The starting design was a nanobody modelled against a carrier domain-containing protein from Actinoplanes utahensis, with its CDR loops resting on a largely helical surface rich in acidic residues.

Target sequence: MGMGEAQPTEEAVLAMWAGILPHSPGPGVDFFDAGGQSLHLVQFLQQVYQRYRVDLEVTELFAEEFTARRAAAVIARAMEADAEVDDLADRLADLPEEEVMALLSDQTVEG

Starting nanobody: QVQLVESGGGLVQAGGSLRLSCAASGFTLSRSLTAWYRQAPGKEREWVAAIKGNDGSTKYADSVKGRFTISRDNAKNTVYLQMNSLKPEDTAVYYCYVYRYGSYWGQGTQVTVSA

Co-folded model of the target and the binder:
Amino acid sequence: MGMGEAQPTEEAVLAMWAGILPHSPGPGVDFFDAGGQSLHLVQFLQQVYQRYRVDLEVTELFAEEFTARRAAAVIARAMEADAEVDDLADRLADLPEEEVMALLSDQTVEG
Amino acid sequence: QVQLVESGGGLVQAGGSLRLSCAASGFTLSRSLTAWYRQAPGKEREWVAAIKGNDGSTKYADSVKGRFTISRDNAKNTVYLQMNSLKPEDTAVYYCYVYRYGSYWGQGTQVTVSA
């Protein structure tokens, strides 16, 4: 299926919000300024999961203005992070020694 | 900010069981890779088990398959290692490792299995 290849763009997020919020928000409008409430946020997060297969951190979404452009960037970063996790999971036996050694260099031998 | 707190280590007789915990604060484990490593005196650190937070898939080192189970509790933001049928060879410091947006290590918890 090609649906999992969709890119998270400002336009895609605005389309989601248009289906969730009582009125279509203009570009650059914060989710909450557009009338978003807790129920709408839950619906948005569910749609993000269904389309992009990521769960977003609510604290990250609220760290700055919650515009469609920023939401798209947050989604993209989550997708990249998931890909990095999957790659590392496939290479567990080859975990870089410097990451192990960093733990040892940060503290005394006795805990 | 980000902290990993390991607990559950201790002294146990061979054949016994222990449950290790790795509780995270400062970020969510639900999309992270969590792994347990161990290091016995005089030996290299070795991987033991891993769980992917996003789908719950698990992998185990051959030396612990069938005896150890890795699991998670997303509500408590905690990953567990249930260790059954412990052997003296399982004696080691056990380390929690977490990856997402970077690598994080716990300080380790000692597990000692007496004959």

Residues are numbered sequentially along each chain, not by an antibody scheme. All structures and outcomes here came from computation, and none was measured in an experiment.

In CDR1, the binder's Thr28 hydrogen-bonded to target Glu57, its Arg31 formed salt bridges with target Asp55 and Asp82, and its Leu33 lay against target Leu88, Ala89 and Leu92. Lys52 of CDR2 paired with target Asp86. CDR3 residues Tyr99, Arg100 and Tyr101 followed the target helix from Arg77 to Leu88. Each step mutated the best design so far, called the template.

The first step, Y101R in CDR3, was expected to help binding. The tyrosine had rested on target Arg77 and Ala81. Arginine kept the Ala81 contact and formed a salt bridge with target Glu60, so the gain plausibly came from a long, positive side chain reaching an acid. The binder's framework also picked up contact with target Met101. This variant became the template.

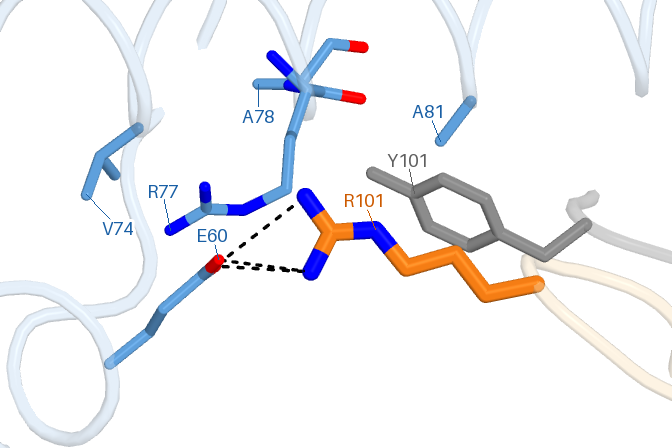
Y101R near target Glu60, Arg77 and Ala81, with the old side chain gray, the new one orange and target residues blue. Each close-up shows one of several predicted models, with close polar atoms joined by dashes; a bond that most other predictions lack is treated as absent in the text.

T28K in CDR1 and K52L in CDR2 together were expected to make little difference. Lys28 lay against target Asp55 and hydrogen-bonded to Glu57 through backbone. Leu52 gave up the salt bridge to target Asp86, but kept Ala89 and reached Leu92. New hydrophobic contact may have offset the lost charge pair. The template stayed as it was.

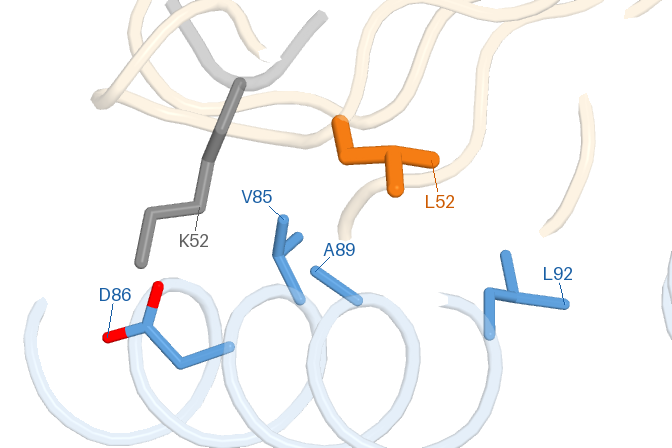
K52L beside target Asp86, Ala89 and Leu92.

Next came N54T in CDR2 and Y99F in CDR3, a pair expected to help. Threonine, like asparagine, only grazed target Asp86. Phenylalanine retained the ring's contacts with target Glu84, Val85 and Leu88 while losing Gln107, and framework Trp47 gained contact with target Leu104. These small shifts did not clearly explain the improvement or identify the mutation responsible. Both were carried forward.

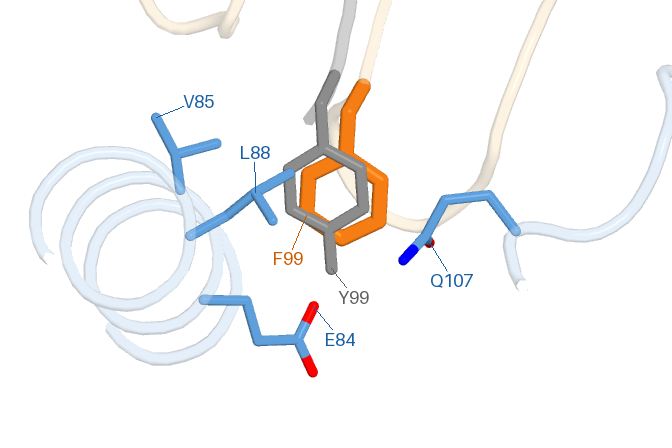
Y99F among target Glu84, Val85, Leu88 and Gln107.

R31S in CDR1, combined with Y104R in CDR3, was expected to hurt badly. The variant could not be placed reliably on the target. The binder's Arg31 had bonded to the backbone of target Arg53 and paired with Asp55 and Asp82, whereas its Tyr104 had no consistent contact. Losing the arginine was the likelier cause, though the step did not isolate it.

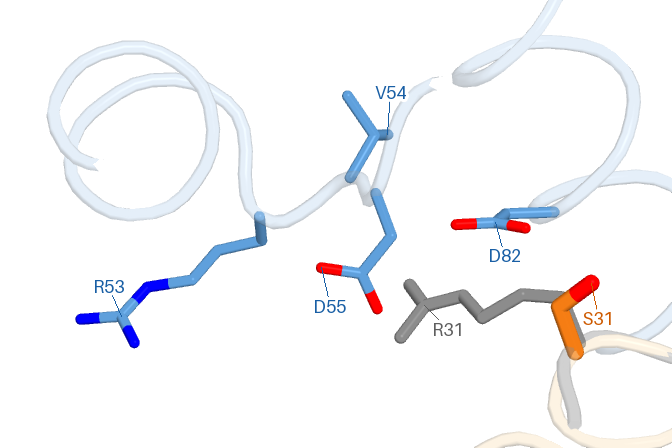
R31S near target Arg53, Asp55 and Asp82, with the variant laid onto the template's pose.

The CDR3 pair R100W and Y104N was also expected to hurt greatly, and gave no dependable binding mode. The binder's Arg100 had done several jobs: its chain lay across target Ala81 and Val85, it hydrogen-bonded to the Ala78 backbone, and it paired with Asp82. Tryptophan offers bulk but no charge, although removing the binder's loosely engaged Tyr104 may have contributed too.

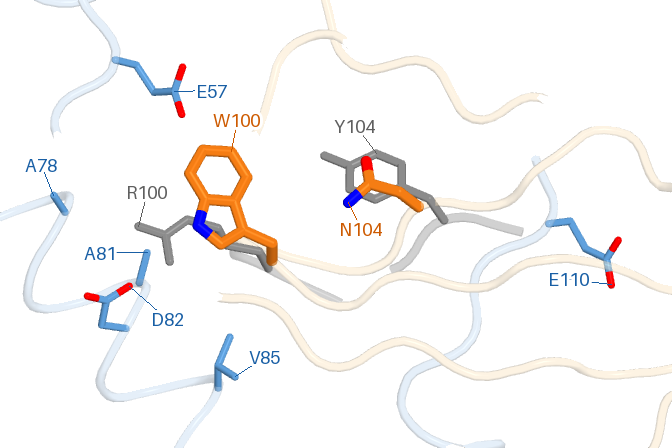
R100W and Y104N, with target Ala78, Ala81, Asp82, Val85 and Glu110.

With F99L and R100Q, the mutations were again expected to hurt severely. The model found no convincing placement. Leucine removed the binder's ring from target Glu84, Val85 and Leu88, and glutamine removed the charge facing target Asp82. Either loss could have loosened CDR3.

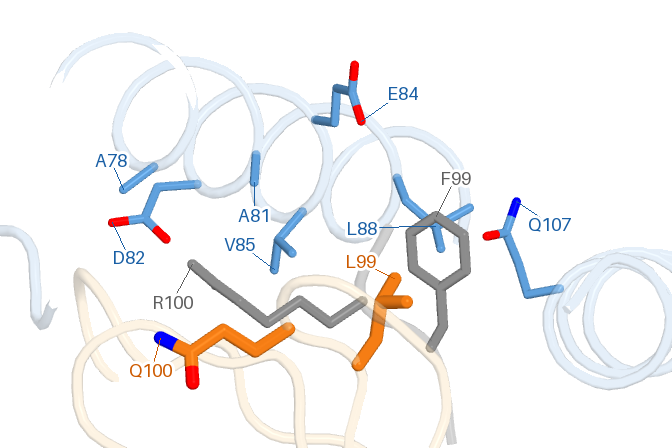
F99L and R100Q along target Ala81, Asp82, Glu84, Val85 and Leu88.

A50W in CDR2 and S103A in CDR3 were expected to help. The binder's Ala50 had scarcely reached target Leu92, while tryptophan covered both Ala89 and Leu92. Ala103 kept the serine's contact with target Gln107 but not Thr108. Elsewhere, framework Arg45 gained a hydrogen bond to target Ser105, and the binder's Leu33 lost contact with target Leu88. Fuller coverage of the hydrophobic patch was a plausible explanation, but neither mutation was tested alone. Both entered the template.

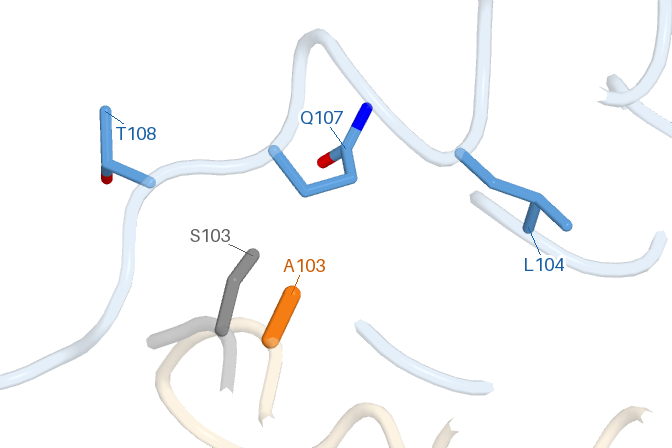
S103A beside target Leu104, Gln107 and Thr108.

T28N was expected neither to help nor to hurt. Threonine's hydrogen bond to target Glu57 gave way to a glancing contact from asparagine, suggesting that this bond contributed little. The template kept Thr28.

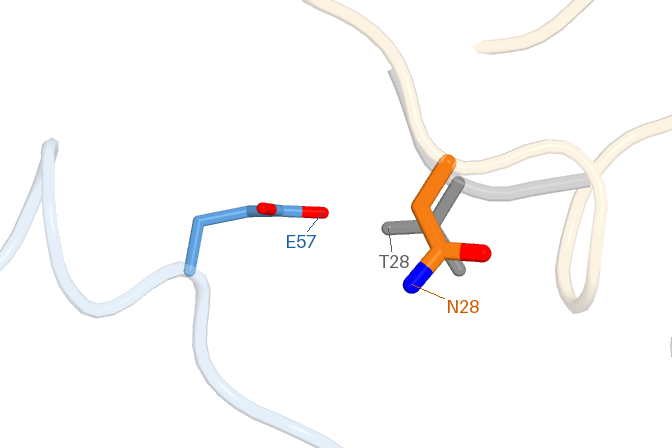
T28N next to target Glu57.

R31Y with the CDR3 mutation G102S was expected to hurt substantially. Tyrosine lay against target Asp55 and Glu57, but lost the arginine's links to the Arg53 backbone and Asp82. Ser102, like glycine, only brushed the target around Thr108. An aromatic ring was probably a poor substitute for a charge among these acids, though replacing glycine could also have strained the loop.

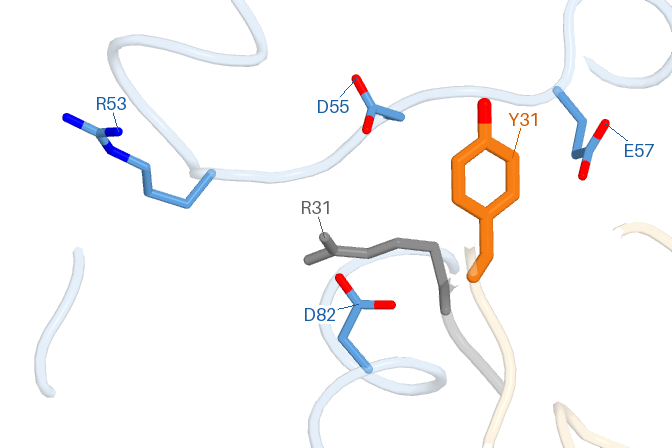
R31Y among target Arg53, Asp55, Glu57 and Asp82.

On its own, L33A was expected to hurt heavily. The binder's leucine had sat against target Ala89 and Leu92, and with alanine no reliable pose remained. Shortening the side chain probably left a gap in the hydrophobic heart of the interface.

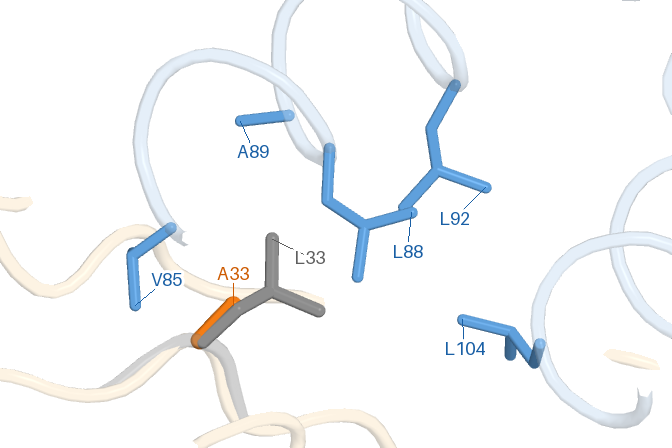
L33A facing target Leu88, Ala89 and Leu92, with the variant laid onto the template's pose.

The combination of R31K and R100D was expected to hurt a great deal. Lys31 stayed positive but engaged target Glu57 and the Asp55 backbone instead of Arg53 and Asp82. Asp100 made no lasting contact, and the binder shifted. Neither position now paired with target Asp82, and the new negative charge was probably repelled, so this was no clean test of lysine.

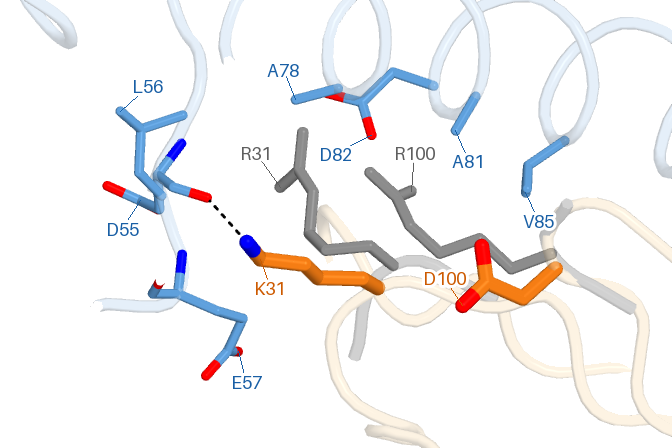
R31K and R100D, with target Asp55, Glu57, Ala81, Asp82 and Val85.

R101S and A103H, both in CDR3, were expected to hurt considerably. Serine lost the arginine's salt bridge to target Glu60 and its contact with Arg77, only skimming Ala81 and Glu84. His103 touched target Gln107 as alanine had. The contacts pointed toward the lost arginine, without clearing the histidine.

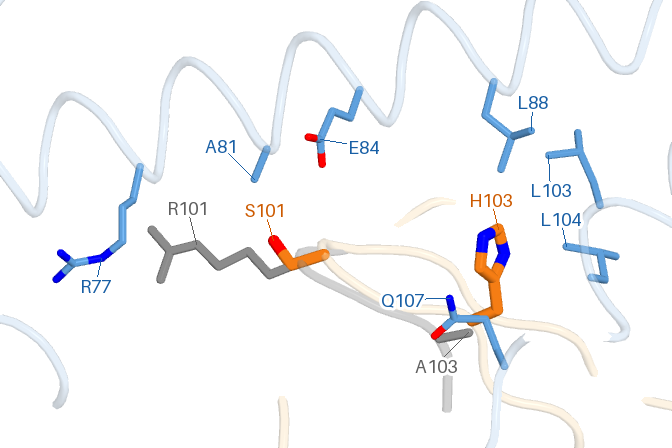
R101S and A103H near target Arg77, Ala81, Glu84 and Gln107.

W50Y was expected to leave binding about the same. Tyrosine still lay on target Leu92, although it no longer reached Ala89. Either aromatic ring apparently sufficed, and the template retained tryptophan.

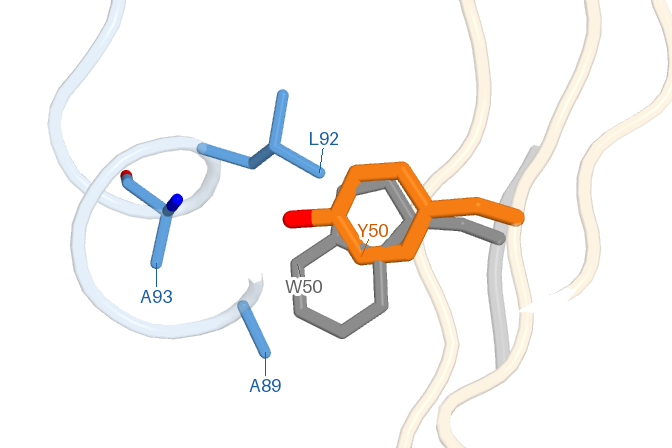
W50Y against target Ala89, Leu92 and Ala93.

The single mutation R100G was expected to hurt sharply. Glycine barely reached target Val85, and the interactions with Ala78, Ala81 and Asp82 vanished. This isolated the importance of the binder's Arg100, though added loop flexibility may have compounded the loss of its side chain.

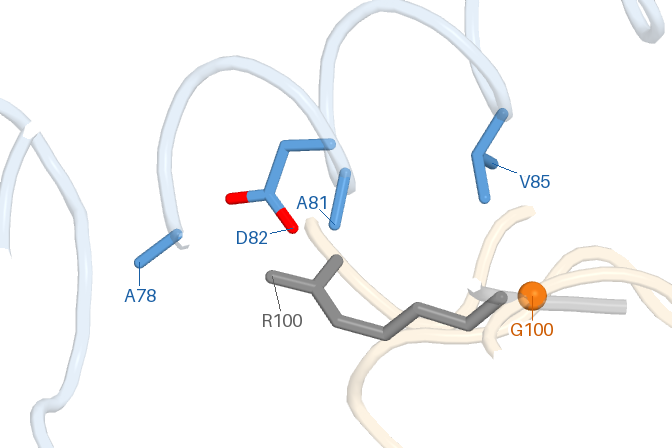
R100G beside target Ala78, Ala81, Asp82 and Val85.

Together, R100Q and R101L were expected to hurt markedly. Gln100 still lay on target Ala81 and Val85, and Leu101 on Ala81, but the salt bridges to Asp82 and Glu60 and the bond to the Ala78 backbone were gone. The binder also moved. Nonpolar contact alone seemed insufficient to hold this loop.

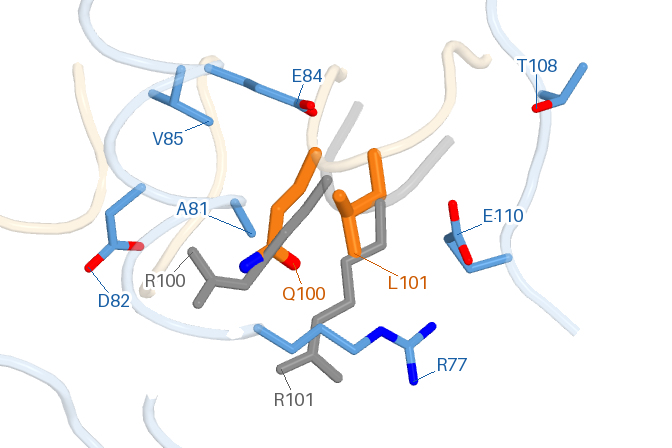
R100Q and R101L along target Arg77, Ala81, Asp82 and Val85.

F99Y with R101F was expected to hurt by a wide margin. Tyr99 kept the contacts with target Glu84, Val85 and Leu88 but lost Gln107. Phe101 preserved those with target Arg77 and Ala81 but could not pair with Glu60. That loss fitted the earlier preference for arginine over tyrosine at binder position 101, although the restored hydroxyl at 99 may have played a part.

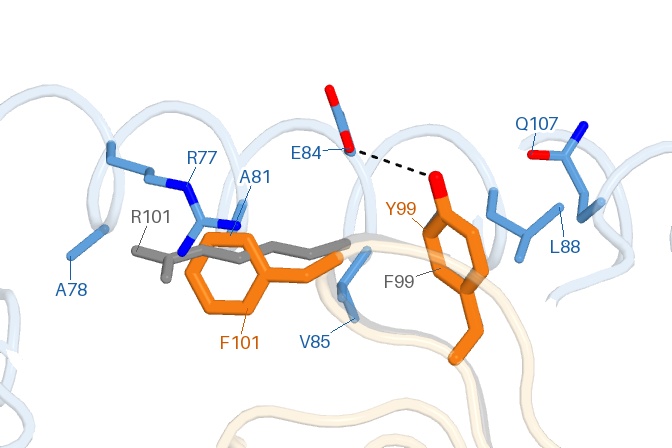
F99Y and R101F, with target Arg77, Ala81, Glu84, Val85 and Leu88.

The best design overall carried Y101R, N54T, Y99F, A50W and S103A. It was expected to bind far better than the start, and its interface was modelled with confidence.

Final nanobody: QVQLVESGGGLVQAGGSLRLSCAASGFTLSRSLTAWYRQAPGKEREWVAWIKGTDGSTKYADSVKGRFTISRDNAKNTVYLQMNSLKPEDTAVYYCYVFRRGAYWGQGTQVTVSA

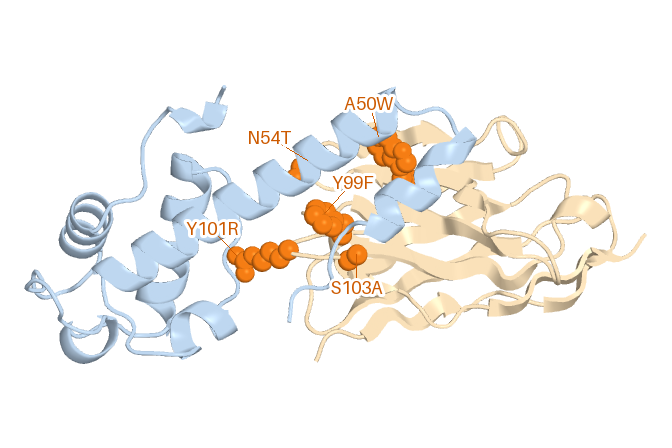
The final complex, with the target pale blue, the binder pale orange and side chains that differ from the start as orange spheres.

For this target, the predictions favored positive charges facing the acidic surface, next to a well-filled hydrophobic patch. The clearest preferences in the binder were Arg100 facing target Asp82, Arg101 reaching target Glu60, and Leu33 against target Ala89 and Leu92. Arg31 also appeared important, though it was only ever changed alongside another residue. The favored design placed Phe99 over target Val85 and Leu88 and an aromatic ring at binder position 50, either tryptophan or tyrosine, over target Leu92, while its framework covered target Met101 and Leu104. Binder position 28 tolerated change, and Lys52 seemed negotiable. The predictions argued against shrinking the binder's Leu33 or trading its interface arginines for neutral or acidic residues, even ones that preserved the packing.